# Designing a minibinder against a bacterial DUF721 domain-containing protein

The target was a bacterial DUF721 domain-containing protein, or possibly one domain of it: MKKLETVGDILSRVLKSLEIDQRMDETRALTAWPEAAGPKIAANTRAVSVIRGRLMVEAKSPAWVQECTLLKVRLKGKINQLIGAEAVKDITFKVGPF

The starting design was this 82-residue minibinder: SRRPRAMIRRVKRAIRIVERIKRKLIRQLNAPGVSRADRRRLEKDLRLVNETLFLLHIFLANTKADLAEVEAAEGGGGSDNN

Co-folded model of the target and the binder:
């Protein structure tokens, strides 16, 4: 007995056939950053891009860069958990215009 | 500059396809005699479709911004007289 295709299956097939599925997962990383980071970090950082699985996050100050870098593994794990995919392979923190 | 343009076209096509799916779901949801179980399923599907559209529009906006940056860098800050 063949299984009927769900709407989720249709959406996945559409995104894959247009070769945008991986970039959609990366886009989810940008929108998921505030929740993954929590209110204090989110207020002092901004997710700016994802390129080849590398999430770039700008922070207010070098102190925030240091703090976030110490939490990098936890932040990566949480953002990928929220996405439901291993879209983020690494996070880079730098001081940026705020 | 060609890669962001091709990507923009693909994202716009994806949006059109997903919008058609959304309209179909809304028609089914508004049909007479929808069971409670079918309503729950359709509402869950509609939430997924709306989330997908939201992300596609963010992706489109980001890809348009990338194109503008690439064209500015390639043109040395470029004249936009077409």
């Amino acid at each position: 007995m063949k299984k009927l295709e769900t709407v989720g299956d249709i959406l996945s097939r559409v995104l894959k056939s247009l070769e945008i599925d991986q970039r959609m997962d990366e886009t989810r990383a940008l929108t998921a950053w505030p929740e993954a980071a929590g209110p204090k970090i989110a207020a002092n950082t901004r997710a700016v891009s994802v390129i080849r699985g590398r999430l770039m996050v700008e922070a207010k100050s070098p102190a925030w860069v240091q703090e976030c870098t110490l939490l990098k593994v936890r932040l990566k794990g949480k953002i990928n958990q929220l996405i439901g995919a291993e879209a983020v392979k690494d996070i880079t923190f730098k001081v940026g215009p705020f | 500059s060609r890669r962001p343009r091709a990507m923009i076209r693909r994202v716009k096509r994806a949006i059109r396809i997903v919008e058609r799916i959304k309209r179909k779901l809304i028609r089914q949801l508004n049909a007479p005699g929808v069971s409670r179980a079918d309503r729950r399923r359709l509402e869950k599907d509609l939430r997924l479709v709306n989330e997908t559209l939201f992300l596609l529009h963010i992706f489109l906006a980001n890809t348009k911004a990338d194109l503008a940056e690439v064209e500015a860098a390639e043109g040395g800050g470029g004249s936009d007289n077409n």

Two binder helices lay against a largely hydrophobic, helical stretch of the target that included Val7, Leu11, Val14, Leu18, Ile20, Arg23, Met24 and Thr27. Every structure and binding outcome here came from computation rather than experiment. Each variant was made from the best design so far, the current lead, and compared with it.

1. The first variant had leucine in place of Val11, isoleucine in place of Arg13 and glutamate in place of Thr63. Val11 had touched target Ile20, Arg13 had touched target Leu18, and Thr63 had no lasting contact. Predicted binding was about the same. Glu63 formed a salt bridge with target Arg23, but packing against target Ile20 loosened, perhaps cancelling the gain.

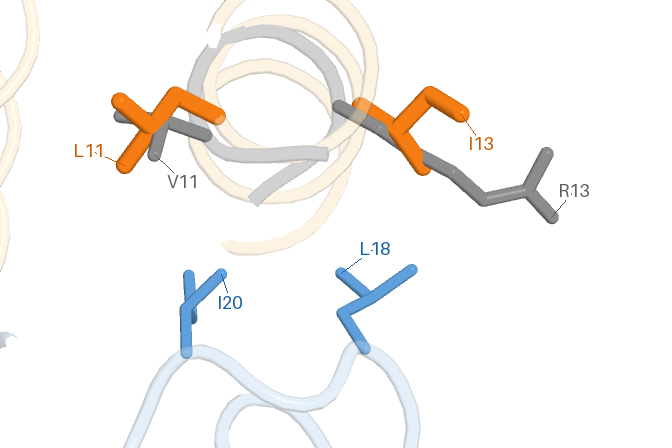
Isoleucine in place of Arg13 and leucine in place of Val11, with old side chains gray, new ones orange, and target Leu18 and Ile20 blue. The close-ups each come from a single predicted structure, whose polar contacts are dashed; only those that persist from model to model count as bonds in the text.

2. Next came methionine in place of Phe59, a second-helix residue that had rested against target Ile20, Arg23, Met24 and Thr27. This was a better predicted binder and became the current lead. Methionine kept those contacts except Thr27, so the benefit probably lay in a flexible chain fitting better than a rigid ring.

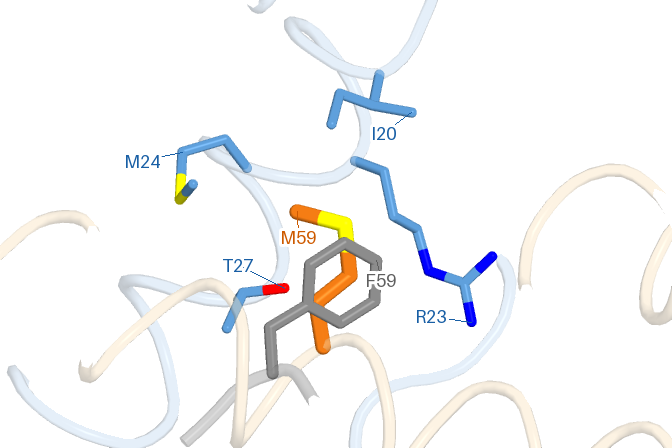
Methionine in place of Phe59, beside target Ile20, Arg23, Met24 and Thr27.

3. This variant combined valine in place of Arg13, phenylalanine in place of Ile21 and leucine in place of Val49. On the target, the originals had respectively touched Leu18, grazed Ile10 and Leu11, and touched Leu11. The prediction hardly moved. Phe21 settled against target Ile10 and Leu49 added target Val7, but binder Val18 lost target Leu11, suggesting an even trade.

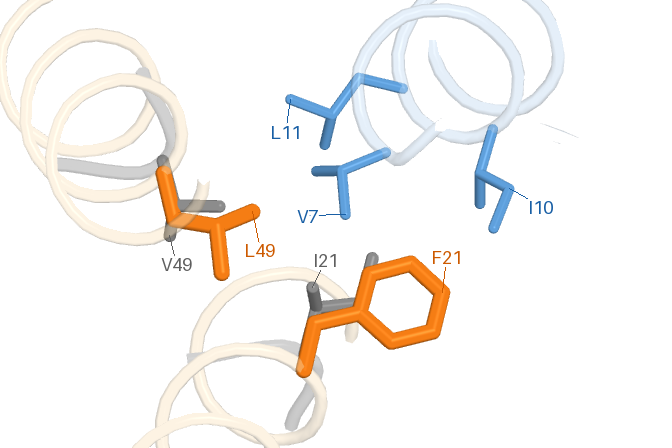
Leucine in place of Val49 and phenylalanine in place of Ile21, with target Val7, Ile10 and Leu11.

4. Then came tryptophan in place of Asp45, asparagine in place of Leu48 and phenylalanine in place of Val49. Asp45 had met target Val7, and the others target Leu11. The result was a poorer predicted binder. Both rings made contact, but Asn48 only brushed target Leu11. Lost hydrophobic packing or added bulk could have been responsible.

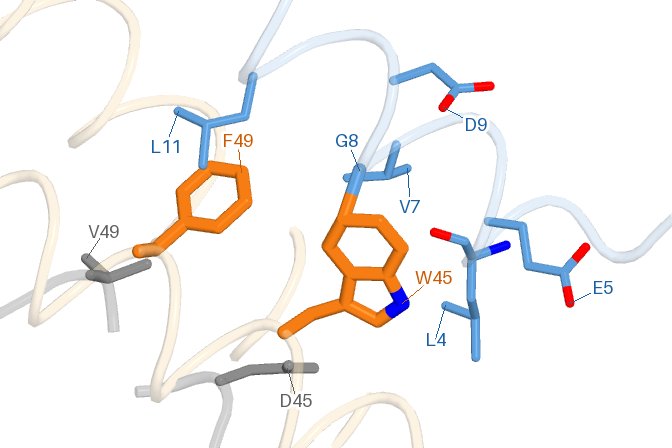
Tryptophan in place of Asp45 and phenylalanine in place of Val49, near target Val7, Gly8 and Leu11.

5. Another variant carried phenylalanine in place of Leu55, aspartate in place of Asn62 and glutamate in place of Asp66. Leu55 had touched target Met24, Thr27 and Arg28. At the target's strands, Asn62 had touched Ser49 and hydrogen-bonded to the Val50 backbone, while Asp66 had met target Ile51 and Arg52. Predicted binding held level. Phe55 added target Thr31 and Glu66 paired with target Arg23, but losing the strand contacts may have offset this.

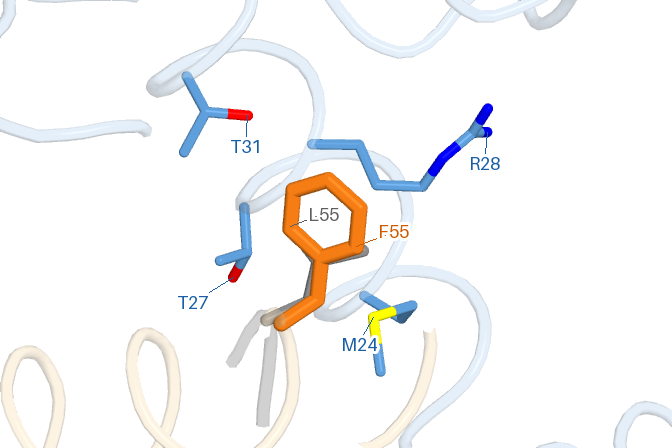
Phenylalanine in place of Leu55, with target Met24, Thr27, Arg28 and Thr31.

6. The next had valine in place of Pro4, histidine in place of Thr52 and glutamate in place of Asp66. Pro4 had no regular partner, Thr52 had touched target Leu11, and Asp66 had met target Ile51 and Arg52. A better predicted binder emerged, and all three substitutions were carried forward. Val4 still lacked a partner and His52 kept target Leu11. Glu66 formed salt bridges with target Arg23 and Arg52, while binder Asn62 nestled against target Leu30 and Val50. Glutamate's longer reach plausibly helped, though it was not tested alone.

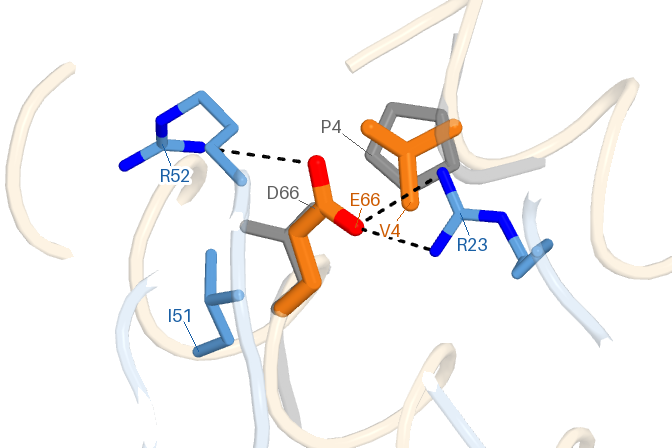
Glutamate in place of Asp66 and valine in place of Pro4, with target Arg23, Ile51 and Arg52.

7. Threonine in place of His52 came with leucine in place of Met59 and aspartate in place of Glu66. The old residues had engaged, respectively, target Leu11, the patch from Ile20 to Thr27, and Arg23, Ile51 and Arg52. This made a poorer predicted binder. Leu59 lost target Ile20 and Thr27, Asp66 formed no salt bridge, and binder Asn62 lost its hydrogen bond. Shorter reach was a possible cause.

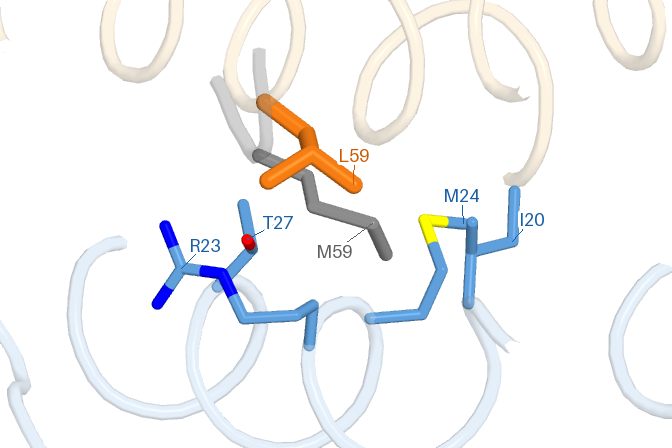
Leucine in place of Met59, with target Ile20, Arg23, Met24 and Thr27.

8. A single substitution put isoleucine in place of Leu48, which had touched target Leu11. It was a comparable predicted binder. Isoleucine met target Val7 instead, apparently exchanging one hydrophobic contact for a similar one.

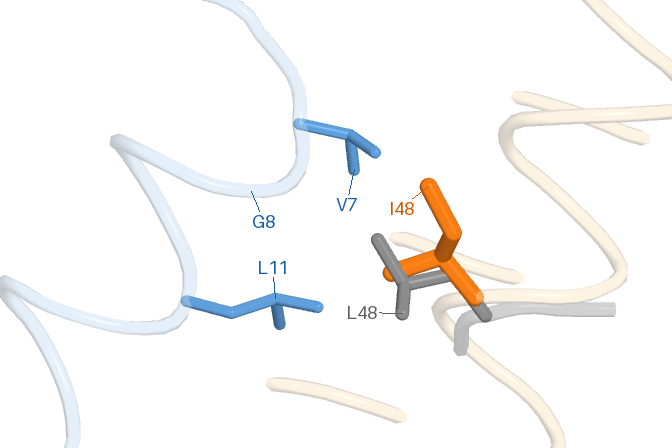
Isoleucine in place of Leu48, near target Val7, Gly8 and Leu11.

9. Next were phenylalanine in place of Asn62, tryptophan in place of Thr63 and isoleucine in place of Glu66. Asn62 had hydrogen-bonded to target Val50 and Thr63 to target Arg23, while Glu66 had paired with target Arg23 and Arg52. The variant was a poorer predicted binder. Phe62 reached target Ile51, but those polar bonds vanished, suggesting that hydrophobic bulk could not replace them.

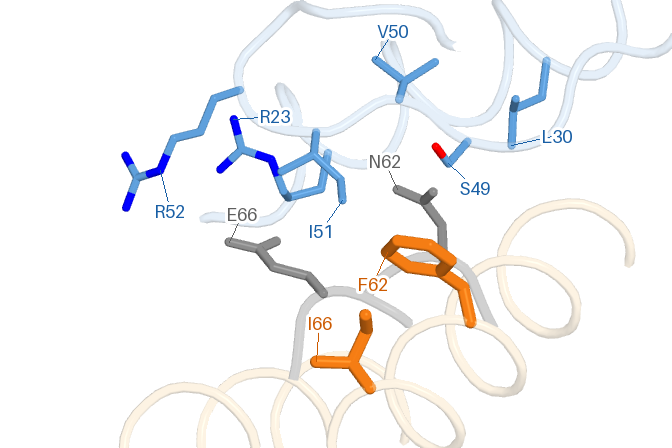
Phenylalanine in place of Asn62 and isoleucine in place of Glu66, near target Arg23, Val50, Ile51 and Arg52.

10. Phenylalanine returned in place of Met59, which by then touched target Ile20, Arg23, Met24 and Thr27. That alone gave a far poorer predicted binder. The ring missed Thr27, and binder Asn62 lost its packing against target Leu30 and Val50. The rigid ring may have disturbed the neighbouring fit.

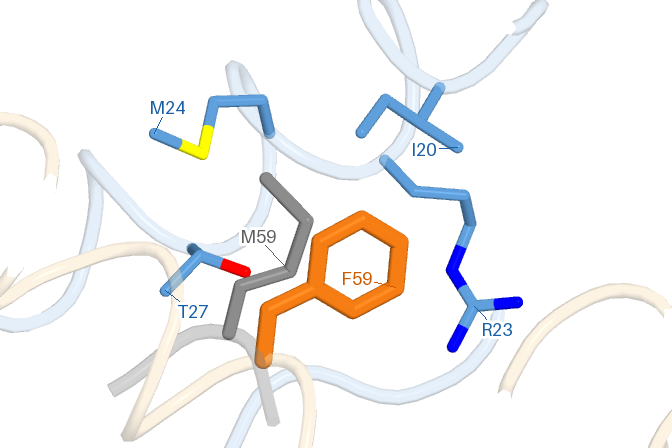
Phenylalanine in place of Met59, with target Ile20, Arg23, Met24 and Thr27.

11. This variant had proline in place of Arg10, valine in place of Ile21 and phenylalanine in place of His52. Arg10 had touched target Leu18 and paired with Glu19, Ile21 had grazed target Ile10 and Leu11, and His52 had met target Leu11. It came out a poorer predicted binder. Phe52 added target Leu15 and Met24, but Pro10 gave up the salt bridge and may have distorted the first helix.

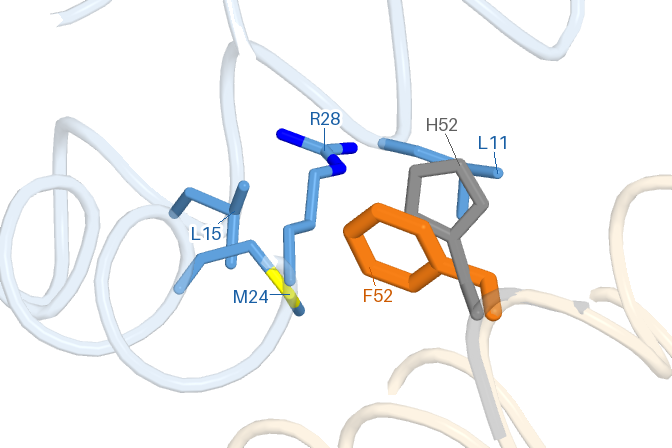
Phenylalanine in place of His52, with target Leu11, Leu15, Met24 and Arg28.

12. Arginine in place of Val18 accompanied glutamate in place of Ile21 and threonine in place of Ala65. Val18 had leaned on target Leu11, Ile21 had skimmed the same area, and Ala65 had no consistent contact. A far poorer predicted binder resulted. Neither charged residue engaged the target, and the first helix lost packing against target Val14 and Leu18. Charge probably suited this hydrophobic face badly.

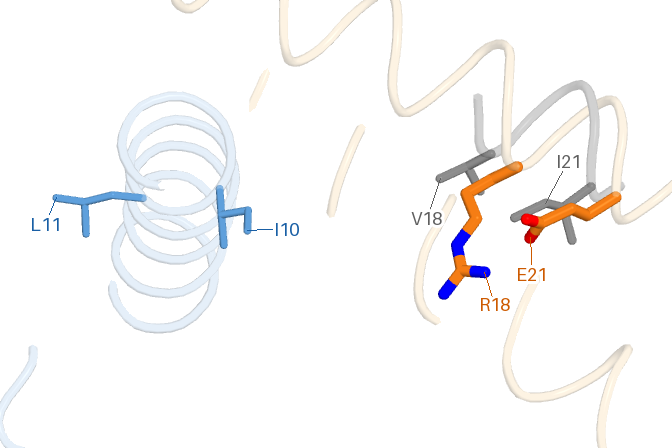
Arginine in place of Val18 and glutamate in place of Ile21, near target Ile10 and Leu11.

13. Then came alanine in place of Arg20, leucine in place of Ile58 and leucine in place of Ala65. Only Ile58 had made regular contact, with target Thr27 and Leu30. This proved a better predicted binder and became the current lead. Leu58 kept the same partners, Leu65 brushed target Val48, Ser49 and Ile51, and binder Glu69 gained target Ile51. A closer fit at the strands may have helped, but no substitution could be singled out.

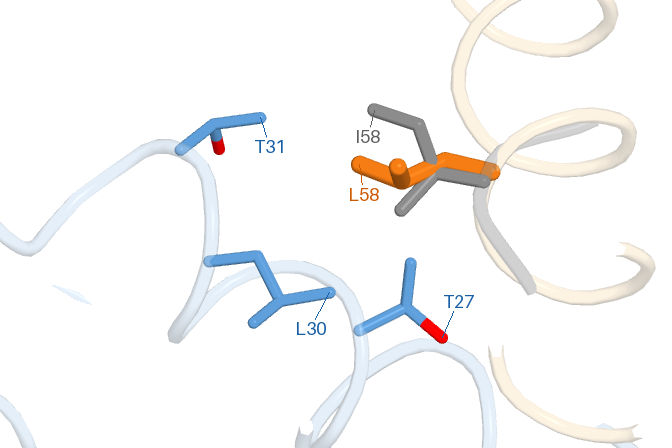
Leucine in place of Ile58, with target Thr27, Leu30 and Thr31.

14. Isoleucine in place of Arg13, which had touched target Leu18, was tried alone. Predicted binding was essentially unchanged. The contact persisted, suggesting that arginine's hydrocarbon stem had served equally well.

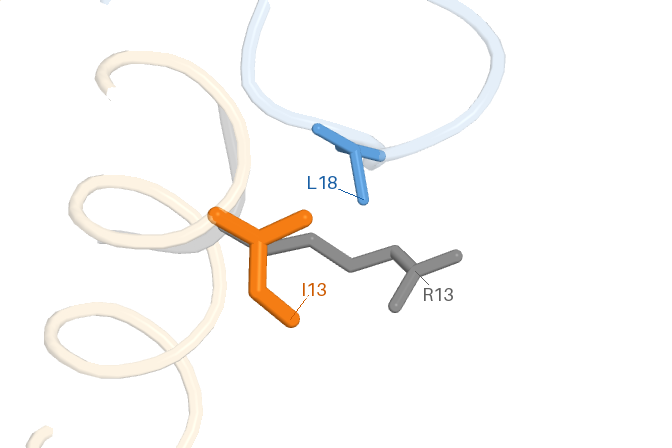
Isoleucine in place of Arg13, beside target Leu18.

15. Valine went in place of Met7, which had rested against target Arg23. The variant was neither a better nor a poorer predicted binder. Valine kept that contact, so methionine's length seemed unnecessary here.

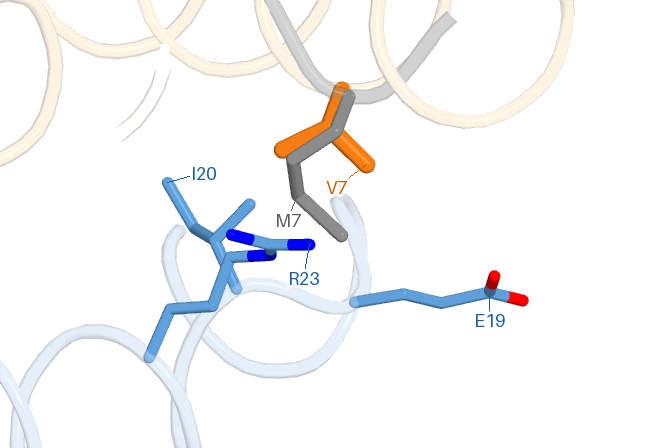
Valine in place of Met7, near target Glu19, Ile20 and Arg23.

16. Another variant joined arginine in place of Lys24, valine in place of Leu25 and isoleucine in place of Leu58. Lys24 had lacked a partner, Leu25 had grazed target Val7, and Leu58 had touched target Thr27 and Leu30. The prediction stayed about level. Arg24 skimmed target Ile10 and the other contacts persisted, as might be expected of conservative substitutions.

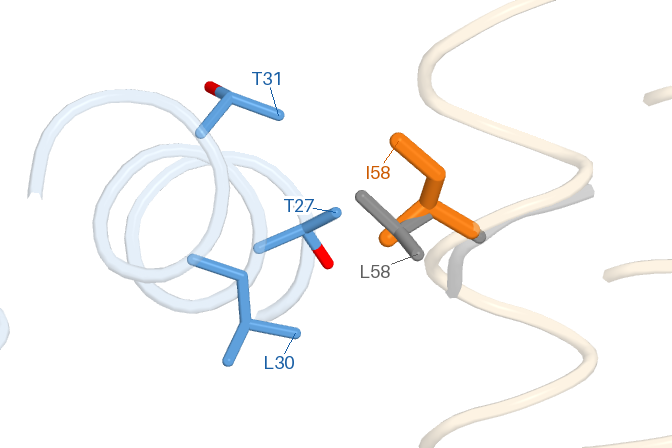
Isoleucine in place of Leu58, with target Thr27, Leu30 and Thr31.

17. Threonine in place of His52, leucine in place of Met59 and aspartate in place of Glu66 were tried again on the newer lead. The originals had still engaged target Leu11, the patch around Met24, and Arg23, Ile51 and Arg52. Again the outcome was a poorer predicted binder. Leu59 lost target Ile20, and Asp66 kept target Arg52 but lost Arg23, once more suggesting that reach mattered.

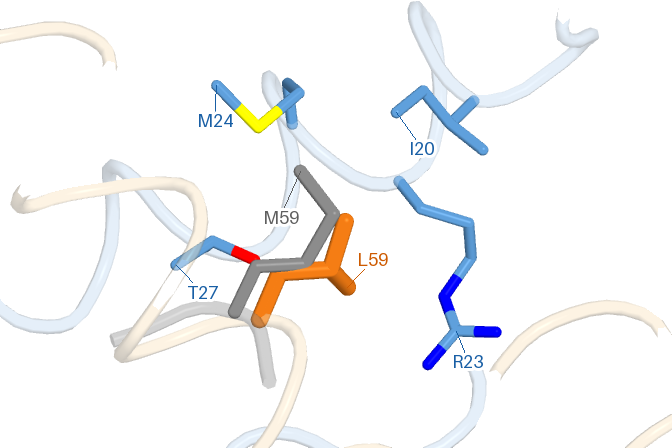
Leucine in place of Met59, beside target Ile20, Arg23, Met24 and Thr27.

The best design overall was variant 13: SRRVRAMIRRVKRAIRIVEAIKRKLIRQLNAPGVSRADRRRLEKDLRLVNEHLFLLHLMLANTKLELAEVEAAEGGGGSDNN

It carried Val4, Ala20, His52, Leu58, Met59, Leu65 and Glu66. It was a far better predicted binder than the starting design, and its interface was modelled with confidence.

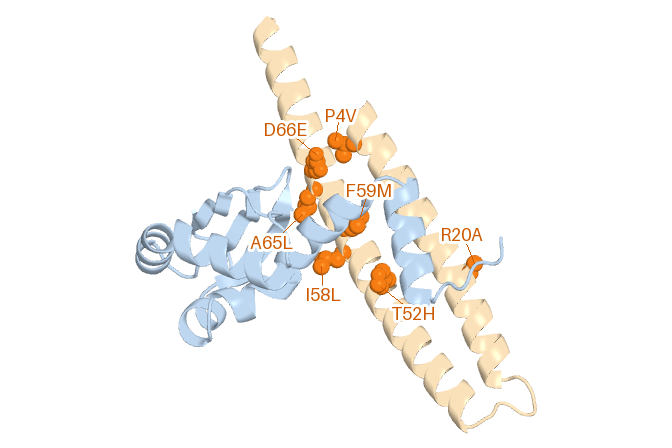
The final complex, with the target pale blue, the binder pale orange and side chains that differ from the start as orange spheres.

So what did this target want? The predictions favored hydrophobic cover for its helices, supplied by binder Ile17, Val18, Leu48, Leu55, Leu56 and either leucine or isoleucine at position 58. The clearest single preference was flexible methionine at binder position 59. Farther along, they favored polar partners: Asn62 for the target's Val50 backbone, Thr63 for target Arg23, Glu66 between target Arg23 and Arg52, and Glu69, never varied, beside target Arg52 and Arg54. Binder positions 7 and 13 tolerated smaller hydrophobic residues. The predictions disfavored phenylalanine at 59 and, on the evidence of combined substitutions, charges at 18 and 21, proline at 10, large rings at 45 and 49 alongside asparagine at 48, and hydrophobic replacements at 62, 63 and 66.